Engineer: The target is the ATP-dependent Clp protease proteolytic subunit from Pantoea: MEAWRAAILPMQSVKGSVIPIETINDGVAASTATLIYCGAKKRYTFPLASFILHPSAAPNIKSEWVRPNELALLKKDVEDGNKYFREVYKTCTSLSSEALDKVLYSNDNAMYLQSDEAKKTKLSQGNAFGILPAPLSYYIIDEKINPHW

The starting design is a 74-residue minibinder: EEARIRLLIDDDEEAPDGFDNFRLELSLFNPSDDVEISIEPDDGDLLEVTIRDRGGVVEFEIPFDDDARRRRIR

Predicted structure:
Amino acid sequence: MEAWRAAILPMQSVKGSVIPIETINDGVAASTATLIYCGAKKRYTFPLASFILHPSAAPNIKSEWVRPNELALLKKDVEDGNKYFREVYKTCTSLSSEALDKVLYSNDNAMYLQSDEAKKTKLSQGNAFGILPAPLSYYIIDEKINPHW
Amino acid sequence: EEARIRLLIDDDEEAPDGFDNFRLELSLFNPSDDVEISIEPDDGDLLEVTIRDRGGVVEFEIPFDDDARRRRIR
């Protein structure tokens, strides 16, 4: 499953929630994670946290040889992903169409935003300072399985 | 007064797909005494979170890497 496709339902769930949801960037919100972040109307970030906006990427090609139609399908999938990112960022930030094009269609660089830059572009509404205690908290981790060196 | 949810997001960017080492903290403020929270695996690729409170329902699907995964819920 393409990573950006996997974020569609979580983002829509946050956006449509009858219980008010706010999202906070606690460290790094990169690419697909920014889609989930953008689902909330109230968005904050820790002062030292950052955002990484970068283009959609195709999964690694596993075939030794690739036919032209296979390349065209991969290109279309990446373009569809970038179109989706563009539409989300268009409402979630104040980035211009030109700036979005540079982020989504550049081969050279992702766009890195620190907390103040995220506020200037309206991606964030401001900083969060510290963690307020809550009566119920759930910490969910998807850990990569790596042998220790 | 009213229930609200805070999602803390921290994505350890080691891979371009954006989900490797993904961490999410879900905090629920002002829940009623009758709040129901369910966090269950679904079909191996998803973690389904359901929160039911005061007649409202919120459902999240949290995608994980297709490979072997460990989930911790605290």

Where does it sit?

Analyst: Its first strand pairs with the target's Pro20 to Val28, and its second with the target's Leu136 to Asp142. Its fifth meets a target helix at Ser13 and Val14. Every structure and outcome here is computed, and none is measured.

Engineer: Binder Arg70 forms a salt bridge with target Glu143 and touches Ile145. Tell me whether R70I affects binding.

Analyst: It seems to: predicted binding improves greatly, and this becomes the working design. Ile70 packs against target Ile140, while binder Arg6 trades its salt bridge with target Glu22 for a hydrogen bond to the Leu132 backbone. Covering a hydrophobic side chain is probably worth more here than an exposed charge pair.

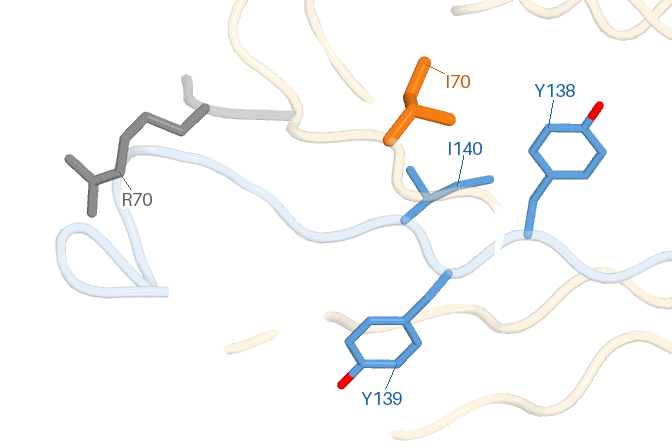
R70I near target Tyr138, Tyr139 and Ile140, with the old binder overlaid on the new pose, the old side chain gray, the new one orange and the target blue. In every panel, a dashed line is a polar contact in that particular model; only those that persist from model to model count as bonds in the text.

Engineer: Binder Arg6 also touches target Glu22 and Ile24, Arg71 pairs backbones with target Tyr139, and Arg72 rests on target Tyr138. What are R6K, R71K and R72N together likely to do?

Analyst: Likely diminish binding sharply. Lys71 keeps the pairing and Asn72 hydrogen-bonds to target Tyr138, but Lys6 retains only target Ile24. Losing arginine's reach may matter, though no swap is isolated.

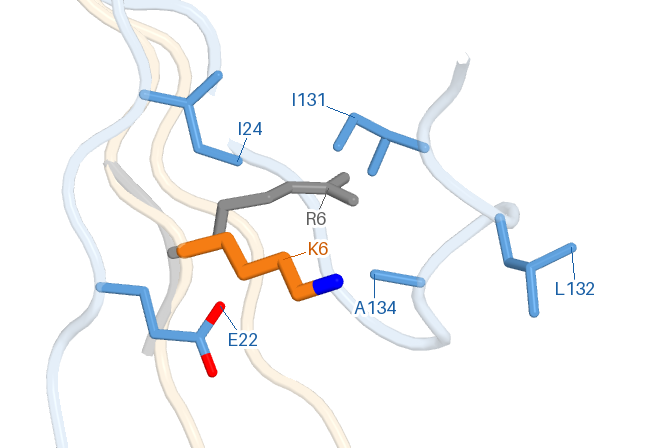
R6K beside target Glu22, Ile24 and Leu132.

Engineer: Binder Leu26 pairs with target Tyr138, Leu47 grazes target Ile140, and Glu61 touches target Leu9 and Pro10, with a backbone hydrogen bond to Ser13. Would L26V, L47G and E61D be an upgrade?

Analyst: No, a predicted downgrade. Val26 still pairs, Gly47 has no steady contact, and Asp61 loses the bond to target Ser13. Each side chain shrinks, which may loosen the binder's packing.

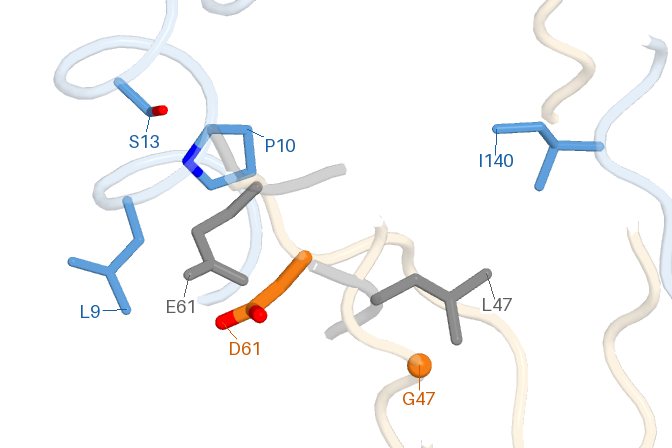
E61D and L47G with target Leu9, Pro10, Ser13 and Ile140.

Engineer: Binder Phe29 touches target Ala134, Pro63 touches target Pro10 and Ile36, and Arg71 pairs with target Tyr139. Verdict on F29L, P63E and R71S?

Analyst: Strongly detrimental, as modelled. Leu29 and Ser71 keep those contacts, but Glu63 merely brushes target Ala6. A charge replacing proline at a nonpolar patch is one plausible cause.

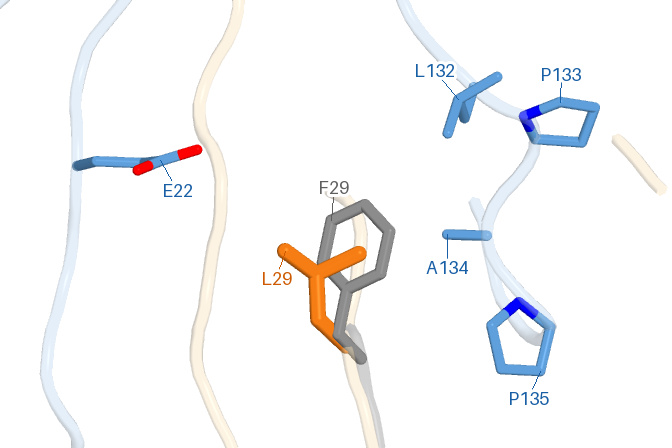
F29L near target Leu132, Pro133 and Ala134.

Engineer: Binder Arg6 bonds to target Leu132, Glu14 touches target Ile52, and Ser27 hydrogen-bonds to target Ser137. Are R6V, E14D and S27N bad news?

Analyst: Yes, binding is predicted to weaken. Asn27 keeps its bond and adds target Ala134, but Val6 cannot make arginine's hydrogen bond and Asp14 loses contact. Either loss could contribute.

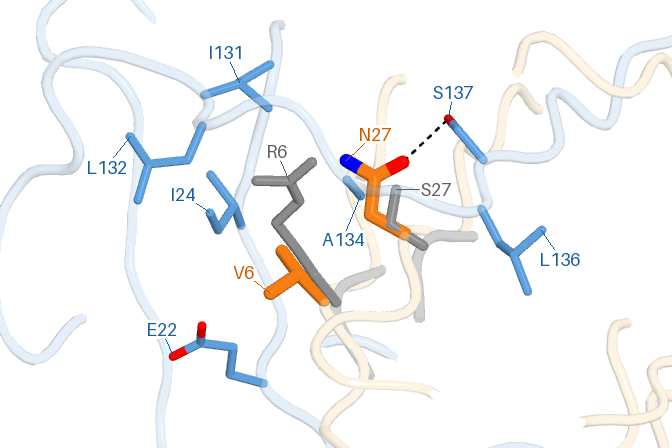
R6V and S27N with target Glu22, Ile24, Leu132 and Ser137.

Engineer: Binder Leu24 pairs with target Ile140, and Ile51 touches target Ile19. Binder Arg69 pairs with target Ile141 and forms a salt bridge with Glu143. Describe how the L24F, I51P and R69M variant compares with the working design.

Analyst: It is predicted to bind far more weakly. No reliable placement emerges, so there are no contacts to read. Proline lacks a backbone NH and may disrupt the binder's fourth strand.

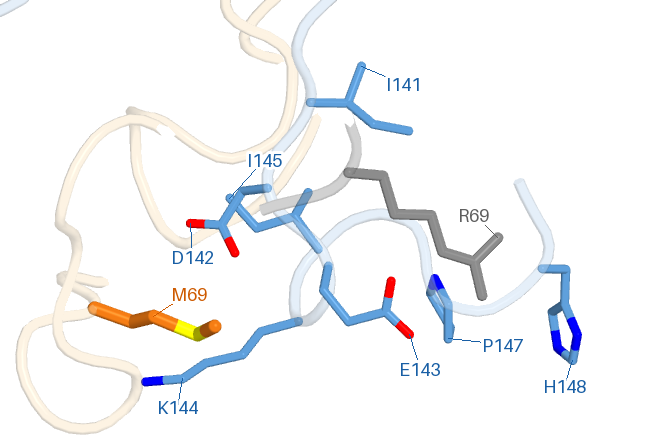
R69M overlaid on the earlier design's pose, near target Ile141 and Glu143.

Engineer: Binder Leu24 pairs with target Ile140, Ile37 touches target Leu136 and Tyr138, and Phe64 covers target Ile140 to Asp142. Tell me whether L24R, I37L and F64R affect binding.

Analyst: They seem to: predicted binding weakens greatly. Arg24 still pairs and now touches target Ile140, Leu37 loses target Leu136, and Arg64 finds no lasting partner. This hydrophobic patch probably suits charges poorly.

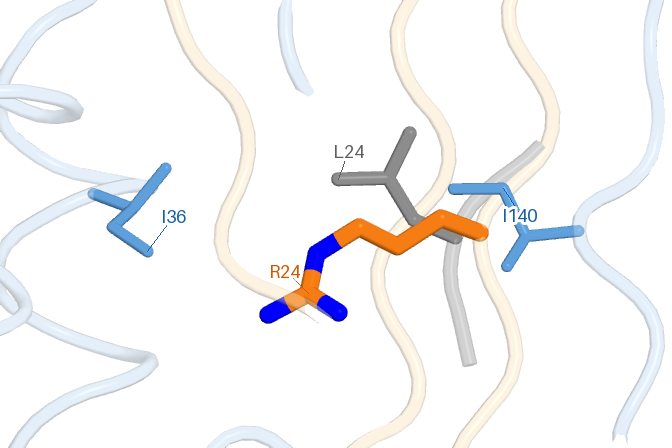
L24R beside target Ile36 and Ile140.

Engineer: Binder Leu28 pairs with and packs against target Leu136, Ala68 grazes target Ile140 and Ile141, and Arg71 pairs with target Tyr139. What are L28F, A68H and R71N likely to do?

Analyst: Likely diminish binding substantially. Phe28 still pairs but packs against target Ile19 instead, His68 has no steady contact, and Asn71 loses its pairing. The sixth strand may be peeling away.

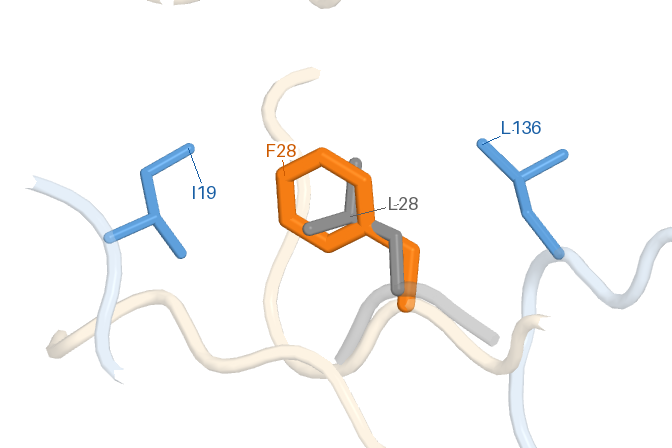
L28F with target Ile19 and Leu136.

Engineer: Binder Val58 sits against target Val18 and Ile19. Suppose someone swaps in V58A. An upgrade?

Analyst: No, a downgrade in the prediction. Ala58 only skims target Ser17 and Ile19, so it is probably too small to cover this hydrophobic loop.

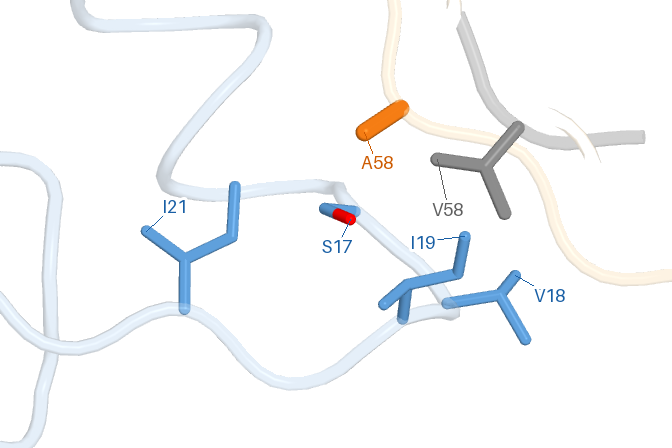
V58A near target Ser17, Val18 and Ile19.

Engineer: Binder Phe29 rests on target Ala134. Verdict on F29Y?

Analyst: Predicted neutral, so Phe29 stays. Tyr29 touches target Leu132 and hydrogen-bonds to its backbone, while binder Arg6 gives up that bond and returns to target Glu22. The exchange may simply cancel out.

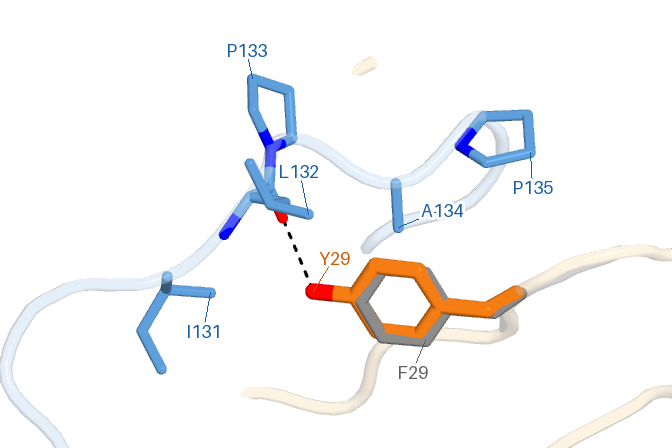
F29Y beside target Leu132, Pro133 and Ala134.

Engineer: Binder Leu26 pairs with target Tyr138, Leu46 touches target Leu9 and Pro10, and Arg69 engages target Ile141 and Glu143. Are L26F, L46E and R69L bad news?

Analyst: Yes, expected binding drops. Phe26 adds packing against target Tyr138 and Ile140, but Glu46 hardly reaches the target helix, and Leu69 keeps the pairing without the salt bridge. Those losses may outweigh the gain.

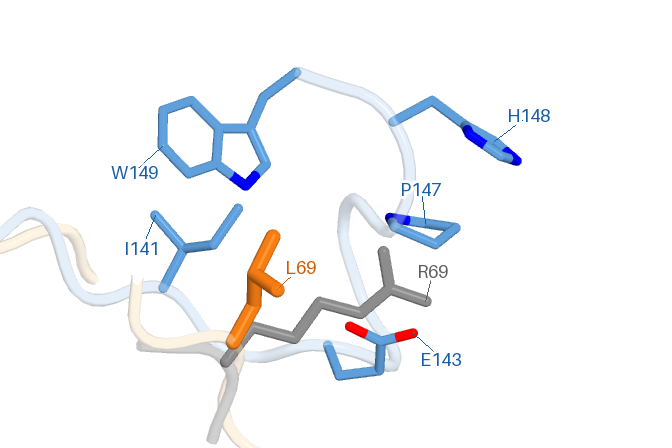
R69L near target Ile141 and Glu143.

Engineer: Binder Ala15 has a backbone hydrogen bond to target His54, Ala68 grazes target Ile140 and Ile141, and Arg69 has its salt bridge to target Glu143. Describe the A15S, A68Q and R69S variant.

Analyst: It binds far more weakly than the working design, by prediction. Ser15 loses contact, Gln68 packs against both target isoleucines, and Ser69 offers target Glu143 only a neutral hydrogen bond. The missing charge may matter, but the swaps can't be separated.

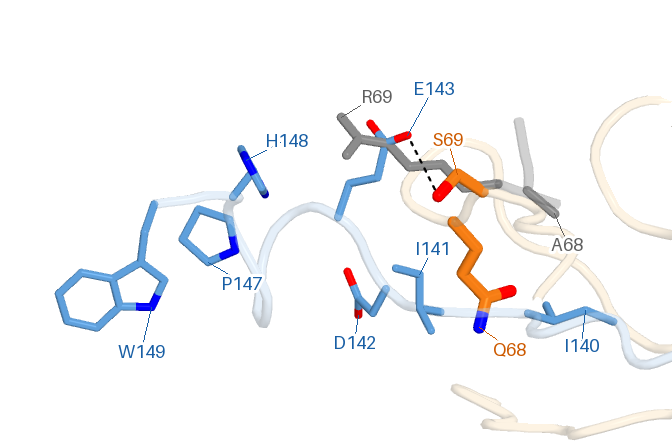
R69S and A68Q with target Ile140, Ile141 and Glu143.

Engineer: Binder Leu24 pairs backbones with target Ile140. Tell me whether L24F alone affects binding.

Analyst: It seems to: modelled binding weakens. Phe24 adds packing against target Ile140, yet binder Leu7 loses target Ile21 and Glu61 loses target Pro10. The ring may crowd the interface. The drop is smaller than in the step with I51P and R69M, suggesting that at least one of those also hurts.

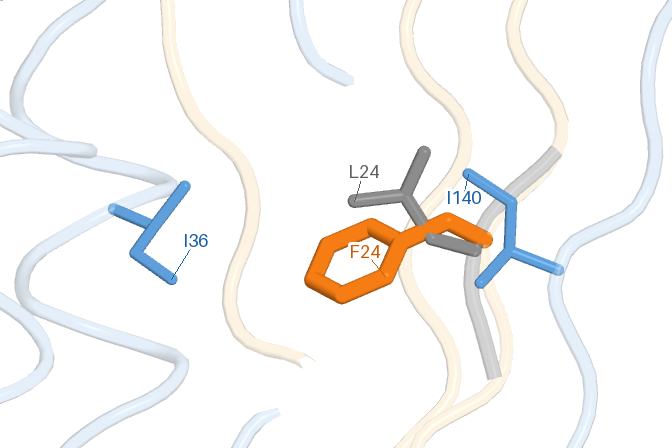
L24F beside target Ile36 and Ile140.

Engineer: Binder Leu46 lies against target Leu9 and Pro10. What's L46I likely to do?

Analyst: Likely diminish binding sharply. Ile46 makes no steady target contact. Branching next to the backbone may keep it from the helix, though that hardly explains so large a drop.

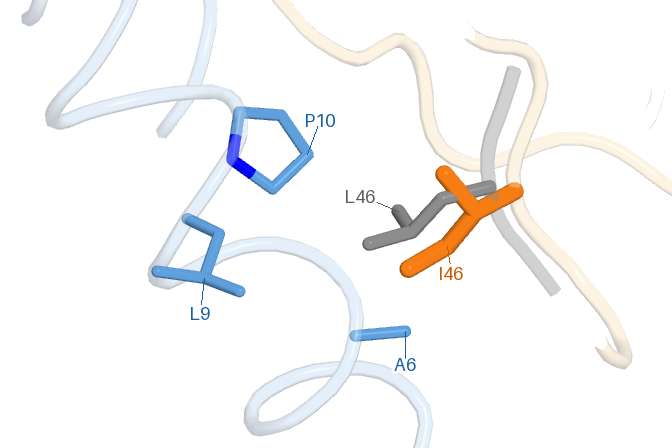
L46I near target Ala6, Leu9 and Pro10.

Engineer: Binder Asn30 has no steady contact, Glu61 meets target Leu9, Pro10 and Ser13, and Arg74 hydrogen-bonds to the target's Ala134 backbone. Would N30A, E61Y and R74N be an upgrade?

Analyst: Yes, a predicted upgrade, and all three enter the working design. Ala30 brushes target Pro135, Tyr61 keeps glutamate's contacts, and Asn74 keeps its bond while adding packing against target Leu136 and Ser137. A ring may suit the nonpolar helix face better than a charge, but the credit can't be assigned.

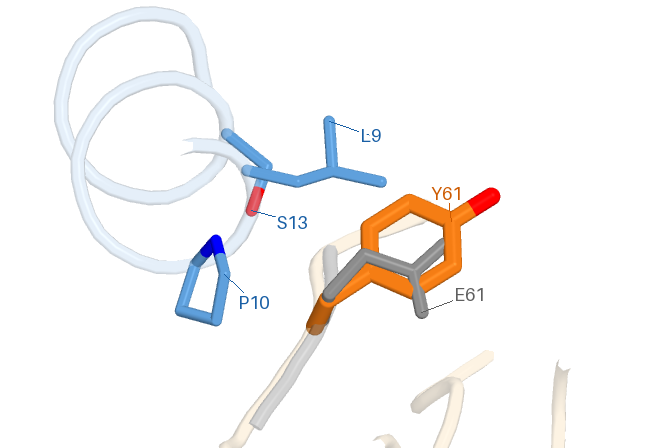
E61Y with target Leu9, Pro10 and Ser13.

Engineer: Binder Pro16 sits in a loop with no lasting target contact. Verdict on P16D?

Analyst: Neutral, as computed, so Pro16 stays. Asp16 makes no steady contact either, which probably explains the tolerance.

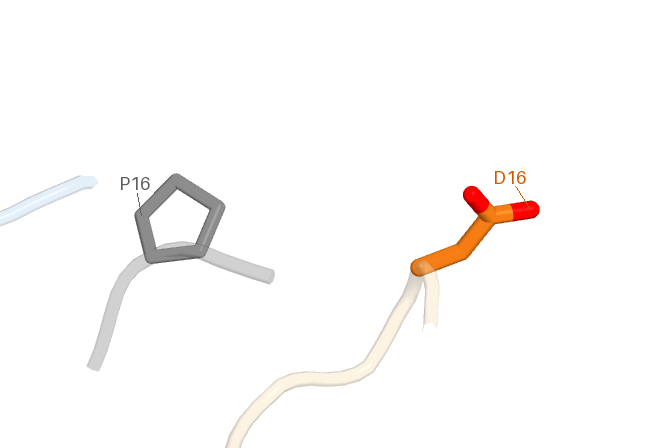
P16D with the old binder overlaid on the new pose and no target residue close enough to draw.

Engineer: Binder Arg6 bonds to target Leu132, Tyr61 meets the target helix, and Phe64 covers target Ile140 and Ile141. Are R6V, Y61F and F64V bad news?

Analyst: Yes, predicted binding falls. Phe61 keeps tyrosine's contacts, but Val6 loses the hydrogen bond and Val64 scarcely reaches target Ile140. Both valines may be too short.

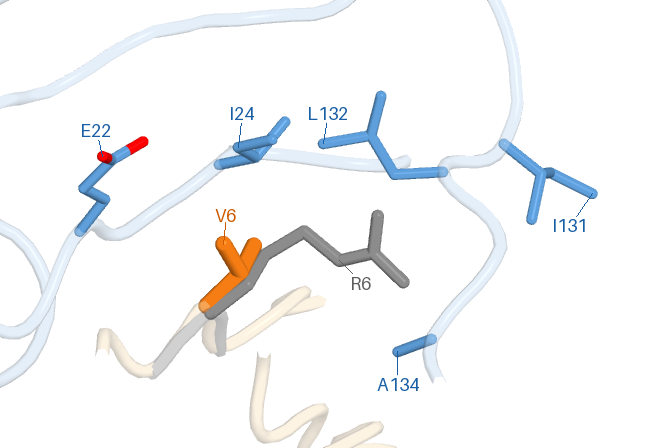
R6V beside target Glu22, Ile24 and Leu132.

Engineer: Binder Leu46 now touches target Pro10. Describe how the L46F variant compares.

Analyst: It is expected to bind about as well as the working design, which keeps Leu46. Phe46 spreads across target Ala6, Leu9 and Pro10. It apparently reaches the helix where isoleucine and glutamate struggle, but the wider contact brings no clear gain.

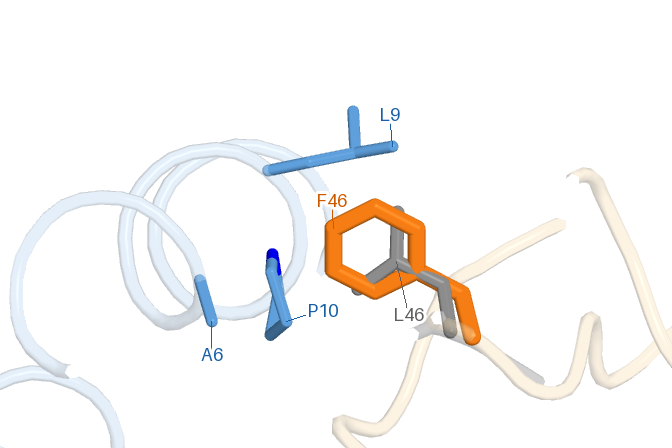
L46F near target Ala6, Leu9 and Pro10.

Engineer: Binder Tyr61 packs against target Leu9 and Pro10, with a backbone bond to Ser13. Tell me whether Y61F alone affects binding.

Analyst: It doesn't appear to in the prediction, so Tyr61 stays. Phe61 makes the same contacts, suggesting the hydroxyl is dispensable. That points to R6V, F64V or both for the earlier step's loss.

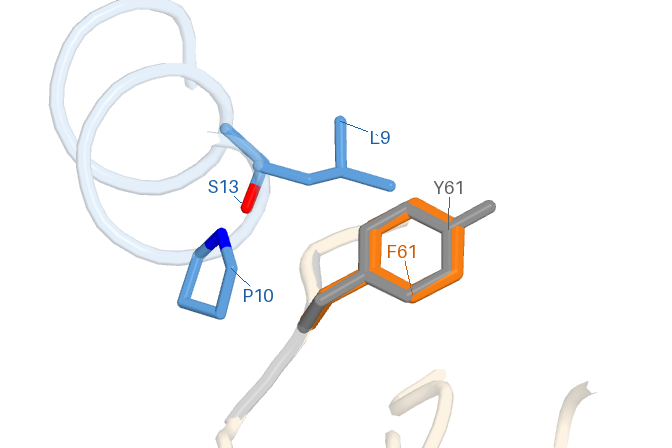
Y61F with target Leu9, Pro10 and Ser13.

Engineer: Which design is best overall?

Analyst: The one carrying R70I, N30A, E61Y and R74N, with a confidently modelled interface and far better predicted binding than the start: EEARIRLLIDDDEEAPDGFDNFRLELSLFAPSDDVEISIEPDDGDLLEVTIRDRGGVVEFYIPFDDDARIRRIN

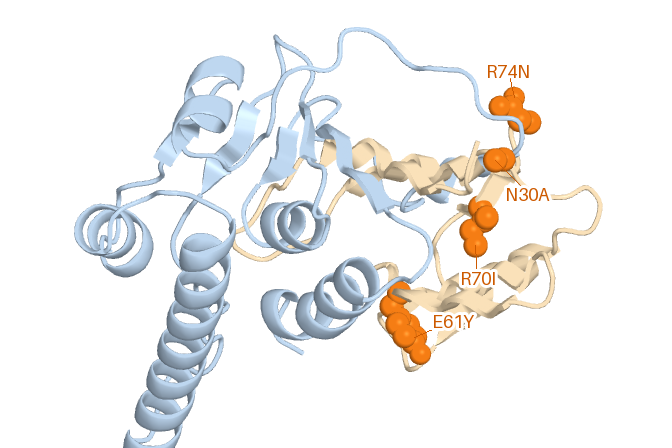
The final complex, with the target pale blue, the binder pale orange and side chains that differ from the start as orange spheres.

Engineer: What does this target want from a binder?

Analyst: The predictions favor backbone pairing along both target stretches. Binder Ile5 to Asp11 follow the target's Pro20 to Val28, while binder strands 24 to 28 and 69 to 73 flank the target's Leu136 to Ile141.

They also favor well-fitted hydrophobic side chains. The clearest case is binder Ile70 against target Ile140, with binder Phe64 alongside. Binder Val58 covers target Ile19, and the target helix at Leu9 and Pro10 takes leucine or phenylalanine at binder position 46 and either tyrosine or phenylalanine at 61. Binder Arg6 and Arg69, reaching target Leu132 and Glu143, look worth keeping, though neither is changed alone.

The predictions disfavor alanine at binder position 58, isoleucine at 46 and phenylalanine at 24. Less certainly, since these come in groups, they disfavor charges at binder positions 24, 46, 63 and 64, and proline or glycine in the fourth strand. An added contact is no guarantee of better predicted binding, especially if contacts elsewhere give way.